# Nanobody design against a Furfurilactobacillus cyclophilin-like protein

The target is a cyclophilin-like domain-containing protein from Furfurilactobacillus, possibly one domain of a longer chain.

Target sequence: MIGNVSLQTCKQGYEFELIENNLSESFYHLLPVFIDLYVGQDTRYWGYLPRKLNIENLPKIVMPPRRGLYYVPSLQTVTIYYRDAISEPANDLYLLGRPKKNLETLAQQANDIVIRAEFKF

Starting nanobody (VHH) sequence: QVQLVETGGGLVQAGGSLRLSCAASGNTSRIVARGWYRQAPGKQRELVAAIYKRGMTSYADSVQGRFTISRDNAKNAVYLQMNSLTPEDTAVYFCNADTPDRSADYDFIMYWGQGTQVTVSS

Here is the predicted structure of the unmutated complex.
Amino acid sequence: MIGNVSLQTCKQGYEFELIENNLSESFYHLLPVFIDLYVGQDTRYWGYLPRKLNIENLPKIVMPPRRGLYYVPSLQTVTIYYRDAISEPANDLYLLGRPKKNLETLAQQANDIVIRAEFKF
Amino acid sequence: QVQLVETGGGLVQAGGSLRLSCAASGNTSRIVARGWYRQAPGKQRELVAAIYKRGMTSYADSVQGRFTISRDNAKNAVYLQMNSLTPEDTAVYFCNADTPDRSADYDFIMYWGQGTQVTVSS
């Protein structure tokens, strides 16, 4: 069974279908959790997690990341690419999940946001 | 720029306690995370504890339950209370502050203190 996670703002949710593996399982064990997301130029949001996630025996992303939800173990952060990247990631990057719908309203925000990450059935 | 100054390190017997302090100065309004890292000779610097803008904390597994990070926003300071110390806790402890790096290449600009030696004797 593939599980979903919603990243909820005050106005809407952004739903991701998670890959069934140990990384997703360890992420599920954090939920529900508030995450302060910071935004950079052009492609992504990122924010700290309260604990390490389990990347044992998982491949890292070596190509420019496509839109999705990712984990960065060196910083203990999640990263949302709301737009496909044009360059390889600067940090080790592991795929958590894919967006179920477009991320246009997230892409249009210019400011840092607080989200609540939670299970979605 | 952010300047960080650690105090409180020293020599302590196993089973003892120490409290580290870190004062921040300079342009501190953009700080989103404060933390403590440690580095033993020949090893990589590792996260020990962090406290984030909204009060969430994170701890290394090896210190969970023994160490407590806290902050005093009025003094712009963070503290690390270290209890039940063992020789494996011997390291240089660095306080850290992160500000968002909004470029495409990096997530945070990391600022570091000078480090303070903690030595736990058996």

The target site centres on strands bearing Tyr38, Trp46 and Tyr48, together with charged Asp36 and Arg44. Its loops contribute Gln41, Pro50, Leu75, Gln76 and Asp112. Numbering is sequential along each chain and follows no antibody scheme.

All structures and effects on binding here are computed predictions, not laboratory measurements. Each mutant is made from the working design, the best so far, and compared with it.

## 1. M56I/D107F

In the M56I/D107F mutant, predicted recognition of the target is far poorer than in the working design. Originally, CDR2 Met56 rests on target Tyr48, Leu49 and Pro50, while CDR3 Asp107 forms a salt bridge with target Arg44 and contacts Trp46 and Leu75. The mutant cannot be placed reliably, so its contacts are unknown.

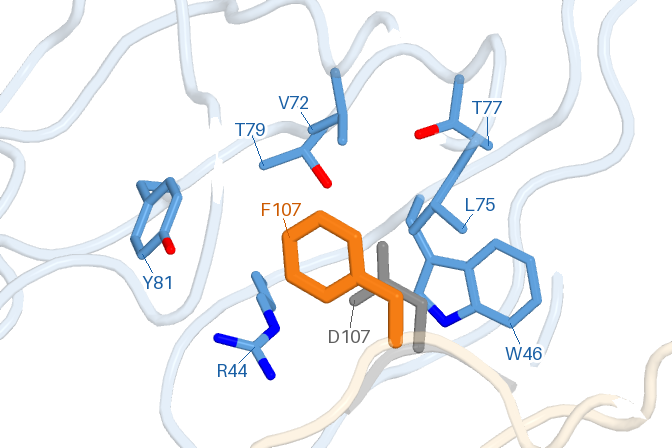
D107F is shown with the old side chain gray, the new one orange and target residues, including Arg44, Trp46 and Leu75, blue. Each close-up shows one of several predicted models, with close polar atoms joined by dashes; the text counts only contacts that most of the models share.

## 2. D98W/R102H

Against the working design, D98W/R102H is predicted to leave the nanobody a much poorer binder. In CDR3, Asp98 hydrogen-bonds to target Tyr48, and Arg102 bonds to target Asp112 and the backbone of Val39 and Gln41. No dependable complex emerges, plausibly because bulky tryptophan and shorter, mostly neutral histidine cannot reproduce this polar network.

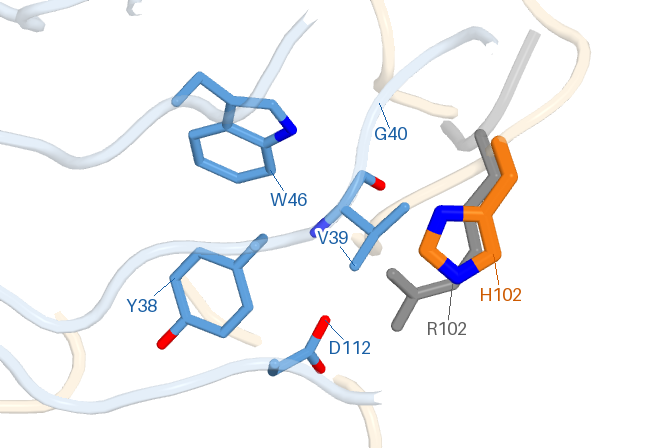
R102H is shown near target Val39, Gly40 and Asp112.

## 3. S103G/I109T/M110L

Modelled engagement of the target by the S103G/I109T/M110L mutant wanes sharply. CDR3 residue 103 goes from grazing target Arg44 to grazing Gln41, and binder positions 109 and 110 make no lasting contact before or after. Nearby, Arg102 loses its hydrogen bonds to target Val39 and Gln41, and Ala104 its bond to target Arg44, suggesting an indirect effect on loop shape.

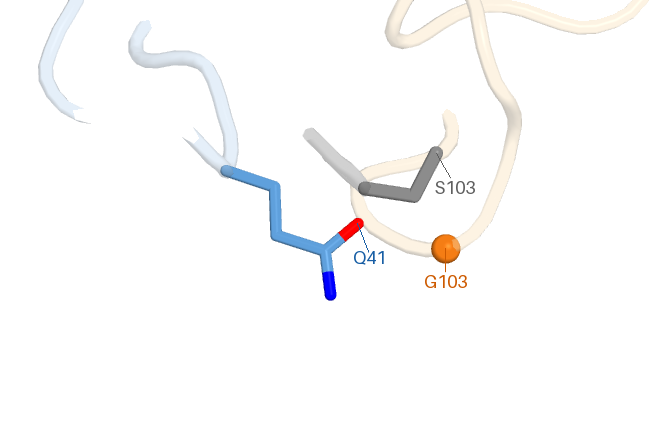
S103G is shown beside target Gln41.

## 4. R54K/D107L

Swapping in R54K/D107L is expected to leave the nanobody a far weaker binder. CDR2 Arg54 normally pairs with target Asp36 and lies against Val114. Lysine keeps that charge with less reach, while leucine removes the charge facing target Arg44. With no trustworthy binding geometry, neither edit can be singled out.

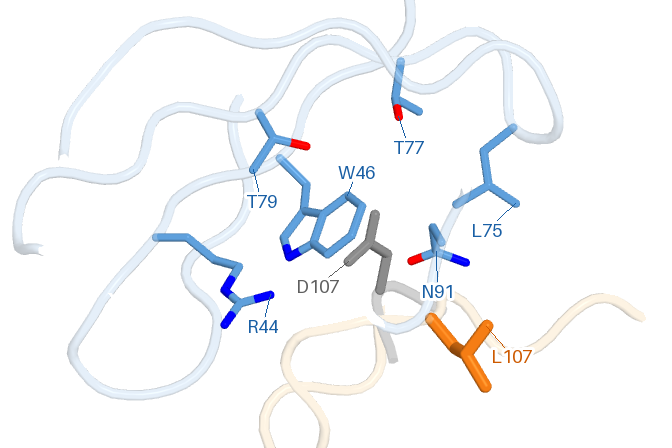
D107L is shown among target Arg44, Trp46 and Leu75.

## 5. Y52E/D105Y/F108I

Carrying Y52E/D105Y/F108I, the binder forms a predicted interaction weaker than that of the working design. CDR2 Tyr52 leans on target Tyr48, whereas Glu52 sits near target Asp36, where like charges probably repel. In CDR3, Tyr105 settles on target Ala90, which Asp105 only brushes. Phe108 contacts target Tyr38, Trp46 and Tyr48, while Ile108 meets Trp46 and Leu75. Binder Arg102 also loses its bonds to target Val39, Gln41 and Asp112, another possible cost.

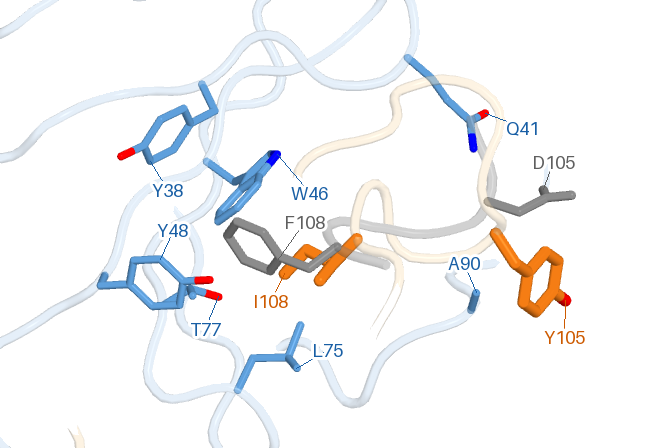
F108I and D105Y are shown with target Tyr38, Trp46, Tyr48, Leu75 and Ala90.

## 6. D101G/R102Y

In our computational screen, D101G/R102Y is predicted to weaken binding greatly. Gly101 gives up a faint contact with target Trp46, and Tyr102 merely skims target Gln41, without arginine's hydrogen bonds or salt bridge. Binder Pro100 also leaves target Tyr38. Together with mutant 2, this suggests that a long, positive side chain suits position 102, although neither mutant isolates it.

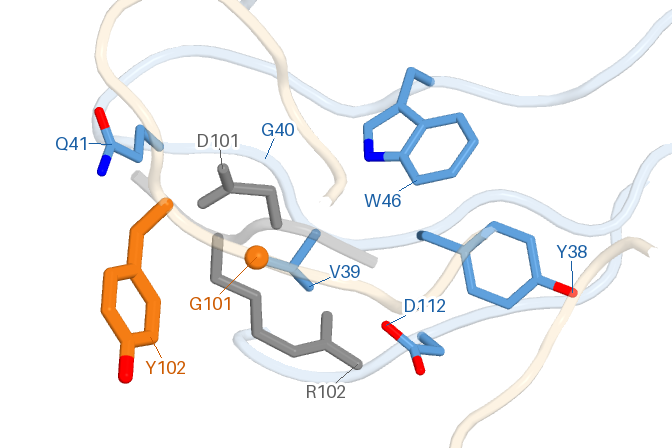
R102Y and D101G are shown with target Val39, Gln41, Trp46 and Asp112.

## 7. Y52L/S58I

In the Y52L/S58I mutant, computed recognition of the target is much poorer. Leu52 keeps the contact with target Tyr48. Ile58, also in CDR2, still touches target Pro50 but lacks the serine hydroxyl that bonds to the Pro50 backbone and to target Gln76. That loss may matter, as may binder Met56 slipping off target Tyr48 and Leu49.

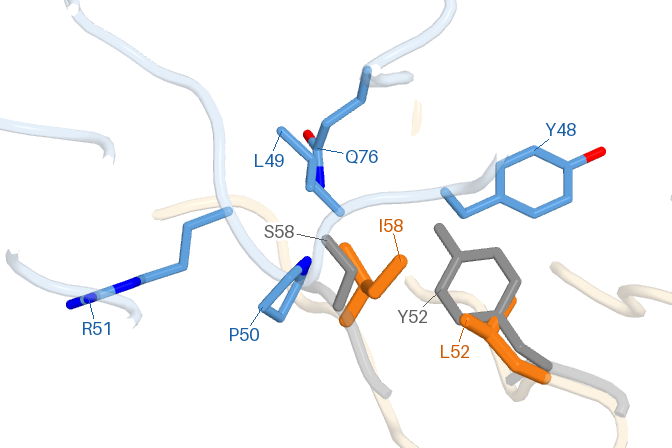
S58I and Y52L are shown with target Tyr48, Pro50 and Gln76.

## 8. D101S/D107V

Against the working design, D101S/D107V is predicted to make a far poorer binder. Asp101 hardly reaches target Trp46, so suspicion falls on the more engaged position 107, where branched valine may fit the loop badly. The mutant's placement is too uncertain to confirm this.

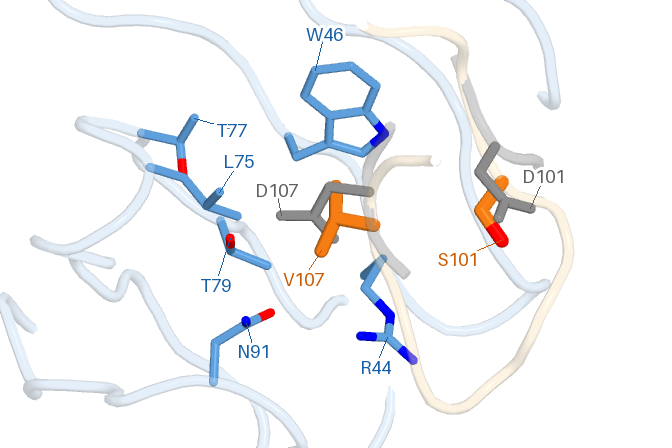
D107V and D101S are shown with target Arg44, Trp46 and Leu75.

## 9. A33Y/S58F/A104H

Predicted engagement by the A33Y/S58F/A104H mutant falls steeply. Beforehand, CDR1 Ala33 sits against target Tyr48, Ser58 bonds to target Pro50 and Gln76, and the backbone of CDR3 Ala104 bonds to target Arg44. Each small side chain becomes a ring, so crowding is plausible, but no credible complex is available to inspect.

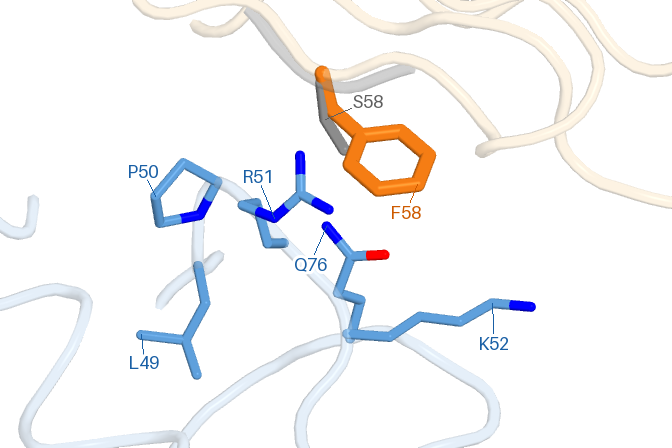
S58F, with the mutant laid onto the earlier design's pose, is shown near target Pro50, Arg51 and Gln76.

## 10. M56Q/S103G/F108V

Swapping in M56Q/S103G/F108V is expected to leave the nanobody a stronger binder. Gln56 trades methionine's nonpolar contacts for a hydrogen bond to target Asp36, and Gly103 has no steady partner. Val108 sits on target Trp46 and Leu75, leaving Tyr38 and Tyr48. Its smaller size may let neighbours settle, since binder Val32 now reaches target Tyr48 and binder Pro100 reaches target Trp46, although CDR3 loses some hydrogen bonds.

S103G also appears in mutant 3, and a similar shift at position 108 in mutant 5, so context seems to matter. All three edits enter the working design.

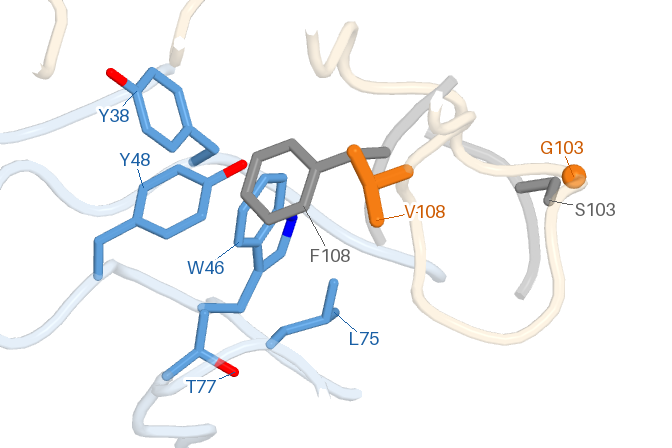
F108V and S103G are shown with target Tyr38, Trp46, Tyr48 and Leu75.

## 11. R54K/Y59V/D107S

Carrying R54K/Y59V/D107S, the binder forms a weaker modelled interaction than the new working design. Lys54 preserves the salt bridge to target Asp36, and CDR2 Val59 loses only a glancing contact with target Pro50. Ser107 stays on target Trp46 but drops aspartate's contacts with Gly40 and Gln41, and its link to target Arg44 becomes a simple hydrogen bond. Binder Gln56 and Pro100 also lose their newly gained contacts, which may contribute.

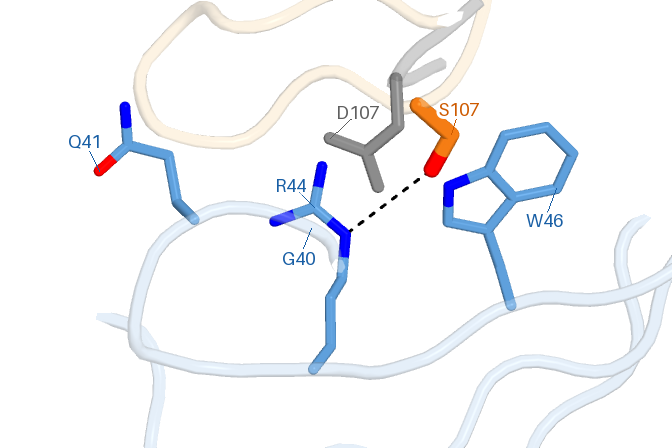
D107S is shown with target Gly40, Gln41, Arg44 and Trp46.

## 12. T99V/D107P

In our computational screen, T99V/D107P is predicted to strengthen binding. CDR3 position 99 has no consistent target contact in either form. Pro107 gives up the salt bridge to target Arg44 and nestles against Trp46 and Leu75, while the backbones of binder Gly103 and Ala104 gain hydrogen bonds to target Gln41 and Arg44, respectively. Proline's compact ring may suit this nonpolar patch and steady the loop, though Val99 could help indirectly. Both edits join the working design.

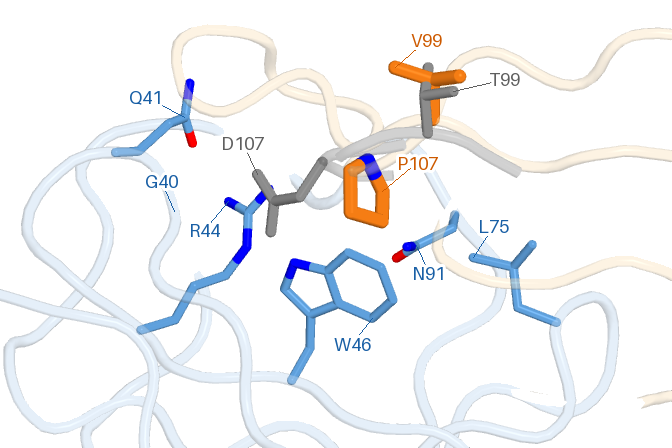
D107P and T99V are shown with target Gln41, Arg44, Trp46 and Leu75.

## 13. P107G/V108L

In the P107G/V108L mutant, predicted recognition is poorer than in the working design. Gly107 replaces proline's packing with a backbone hydrogen bond to target Trp46, while Leu108 keeps valine's partners. Binder Gln56 loses its bond to target Asp36, and Arg102 its salt bridge to target Asp112. A looser loop or the longer leucine could be shifting the interface.

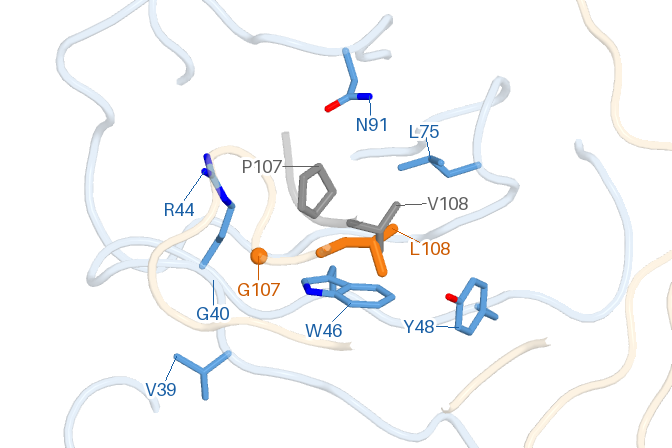
P107G and V108L are shown with target Trp46, Tyr48 and Leu75.

## 14. G103Y/Y106M/P107R

Against the working design, G103Y/Y106M/P107R is predicted to give a much poorer binder. Tyr103 loses glycine's backbone bond to target Gln41. CDR3 Tyr106 covers target Leu75, Ala90 and Asn91, whereas Met106 meets target Val72 and Thr79 and bonds through its backbone to Asn91. Arg107 only grazes target Trp46. The loop appears to rearrange at the expense of its earlier fit.

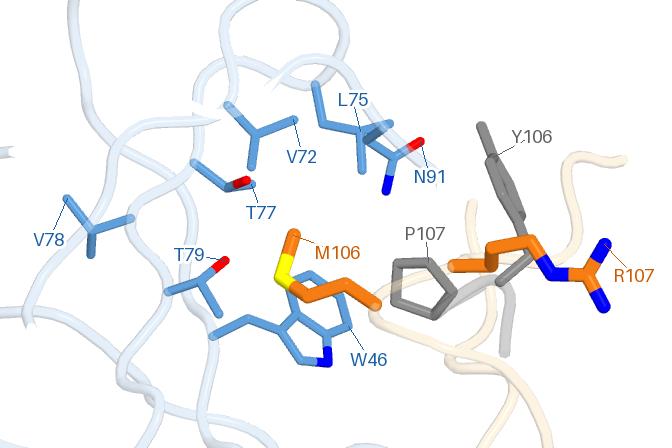
Y106M and P107R, with the old binder laid onto the new pose, are shown near target Trp46, Val72, Leu75, Thr79 and Asn91.

## 15. A33W/V108F

Computed engagement by the A33W/V108F mutant drops heavily. Ala33 on target Tyr48 and Val108 on target Trp46 and Leu75 both become large aromatics, and no reliable binding mode results. The starting design accommodates Phe108, and mutant 9 also enlarges residue 33, so crowding at 33 is the likelier, though unproven, cause.

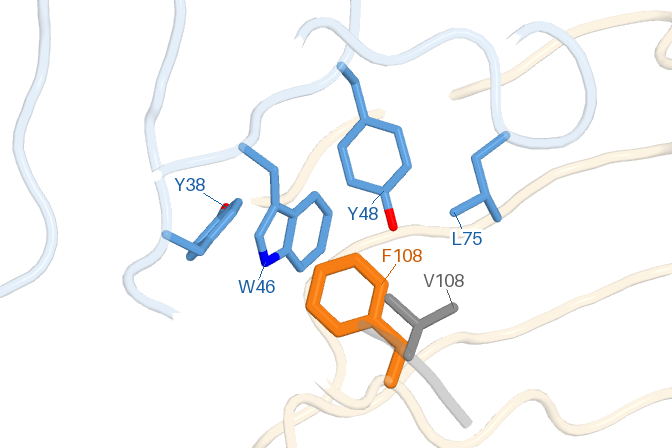
V108F, with the mutant laid onto the earlier design's pose, is shown among target Tyr38, Trp46, Tyr48 and Leu75.

## 16. P100V/P107L/V108L

Swapping in P100V/P107L/V108L is expected to leave the nanobody a far weaker binder. Val100 and Leu108 retain their predecessors' partners, but Leu107 leaves target Trp46 and Leu75 and scarcely reaches Gln41. Binder Arg102 and Gly103 lose their backbone bonds to target Gln41, and Gln56 its bond to target Asp36. Nonpolar character alone seems unable to replace the shape these prolines give CDR3.

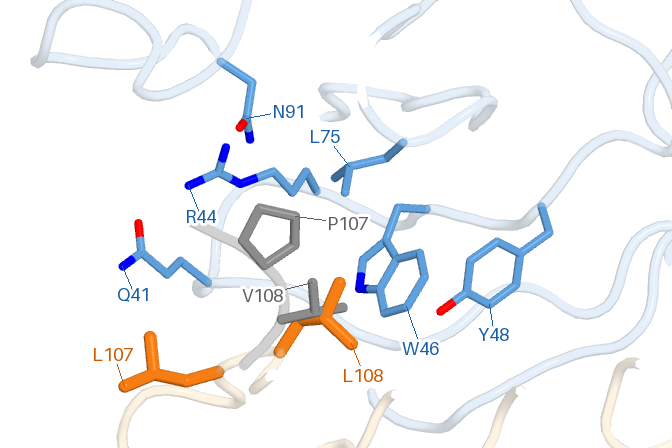
V108L and P107L are shown with target Gln41, Trp46 and Leu75.

## The best design and what the predictions favor

Mutant 12 is the overall best. It carries M56Q/T99V/S103G/D107P/F108V and is predicted to bind far better than the starting nanobody, with a confidently modelled interface.

Final sequence: QVQLVETGGGLVQAGGSLRLSCAASGNTSRIVARGWYRQAPGKQRELVAAIYKRGQTSYADSVQGRFTISRDNAKNAVYLQMNSLTPEDTAVYFCNADVPDRGADYPVIMYWGQGTQVTVSS

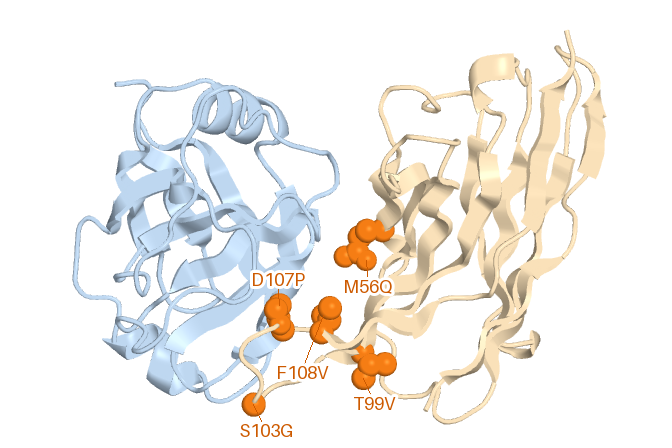
The whole final complex is shown with the target pale blue, the binder pale orange and side chains that differ from the start as orange spheres.

Every mutant combines edits, so preferences at single positions are inferences. The predictions favor compact nonpolar CDR3 residues, with Pro100 on target Trp46 and Pro107 and Val108 on both Trp46 and Leu75. Binder Tyr106 extends this patch to target Ala90 and Asn91, while the backbone of binder residues 102 to 105 bonds to target Gln41 and Arg44. Target Tyr48 is met by binder Val32, Ala33, Tyr52 and a hydrogen-bonding Asp98.

Around this core, the predictions favor matched polar groups: a positive residue at 54 and an amide at 56 for target Asp36, a small hydroxyl at 58 for target Pro50 and Gln76, and arginine at 102 for target Asp112. They disfavor bulk at binder positions 33 and 58, negative charge at 52, aromatic replacements for Arg102, and flexible or large residues in place of Pro107.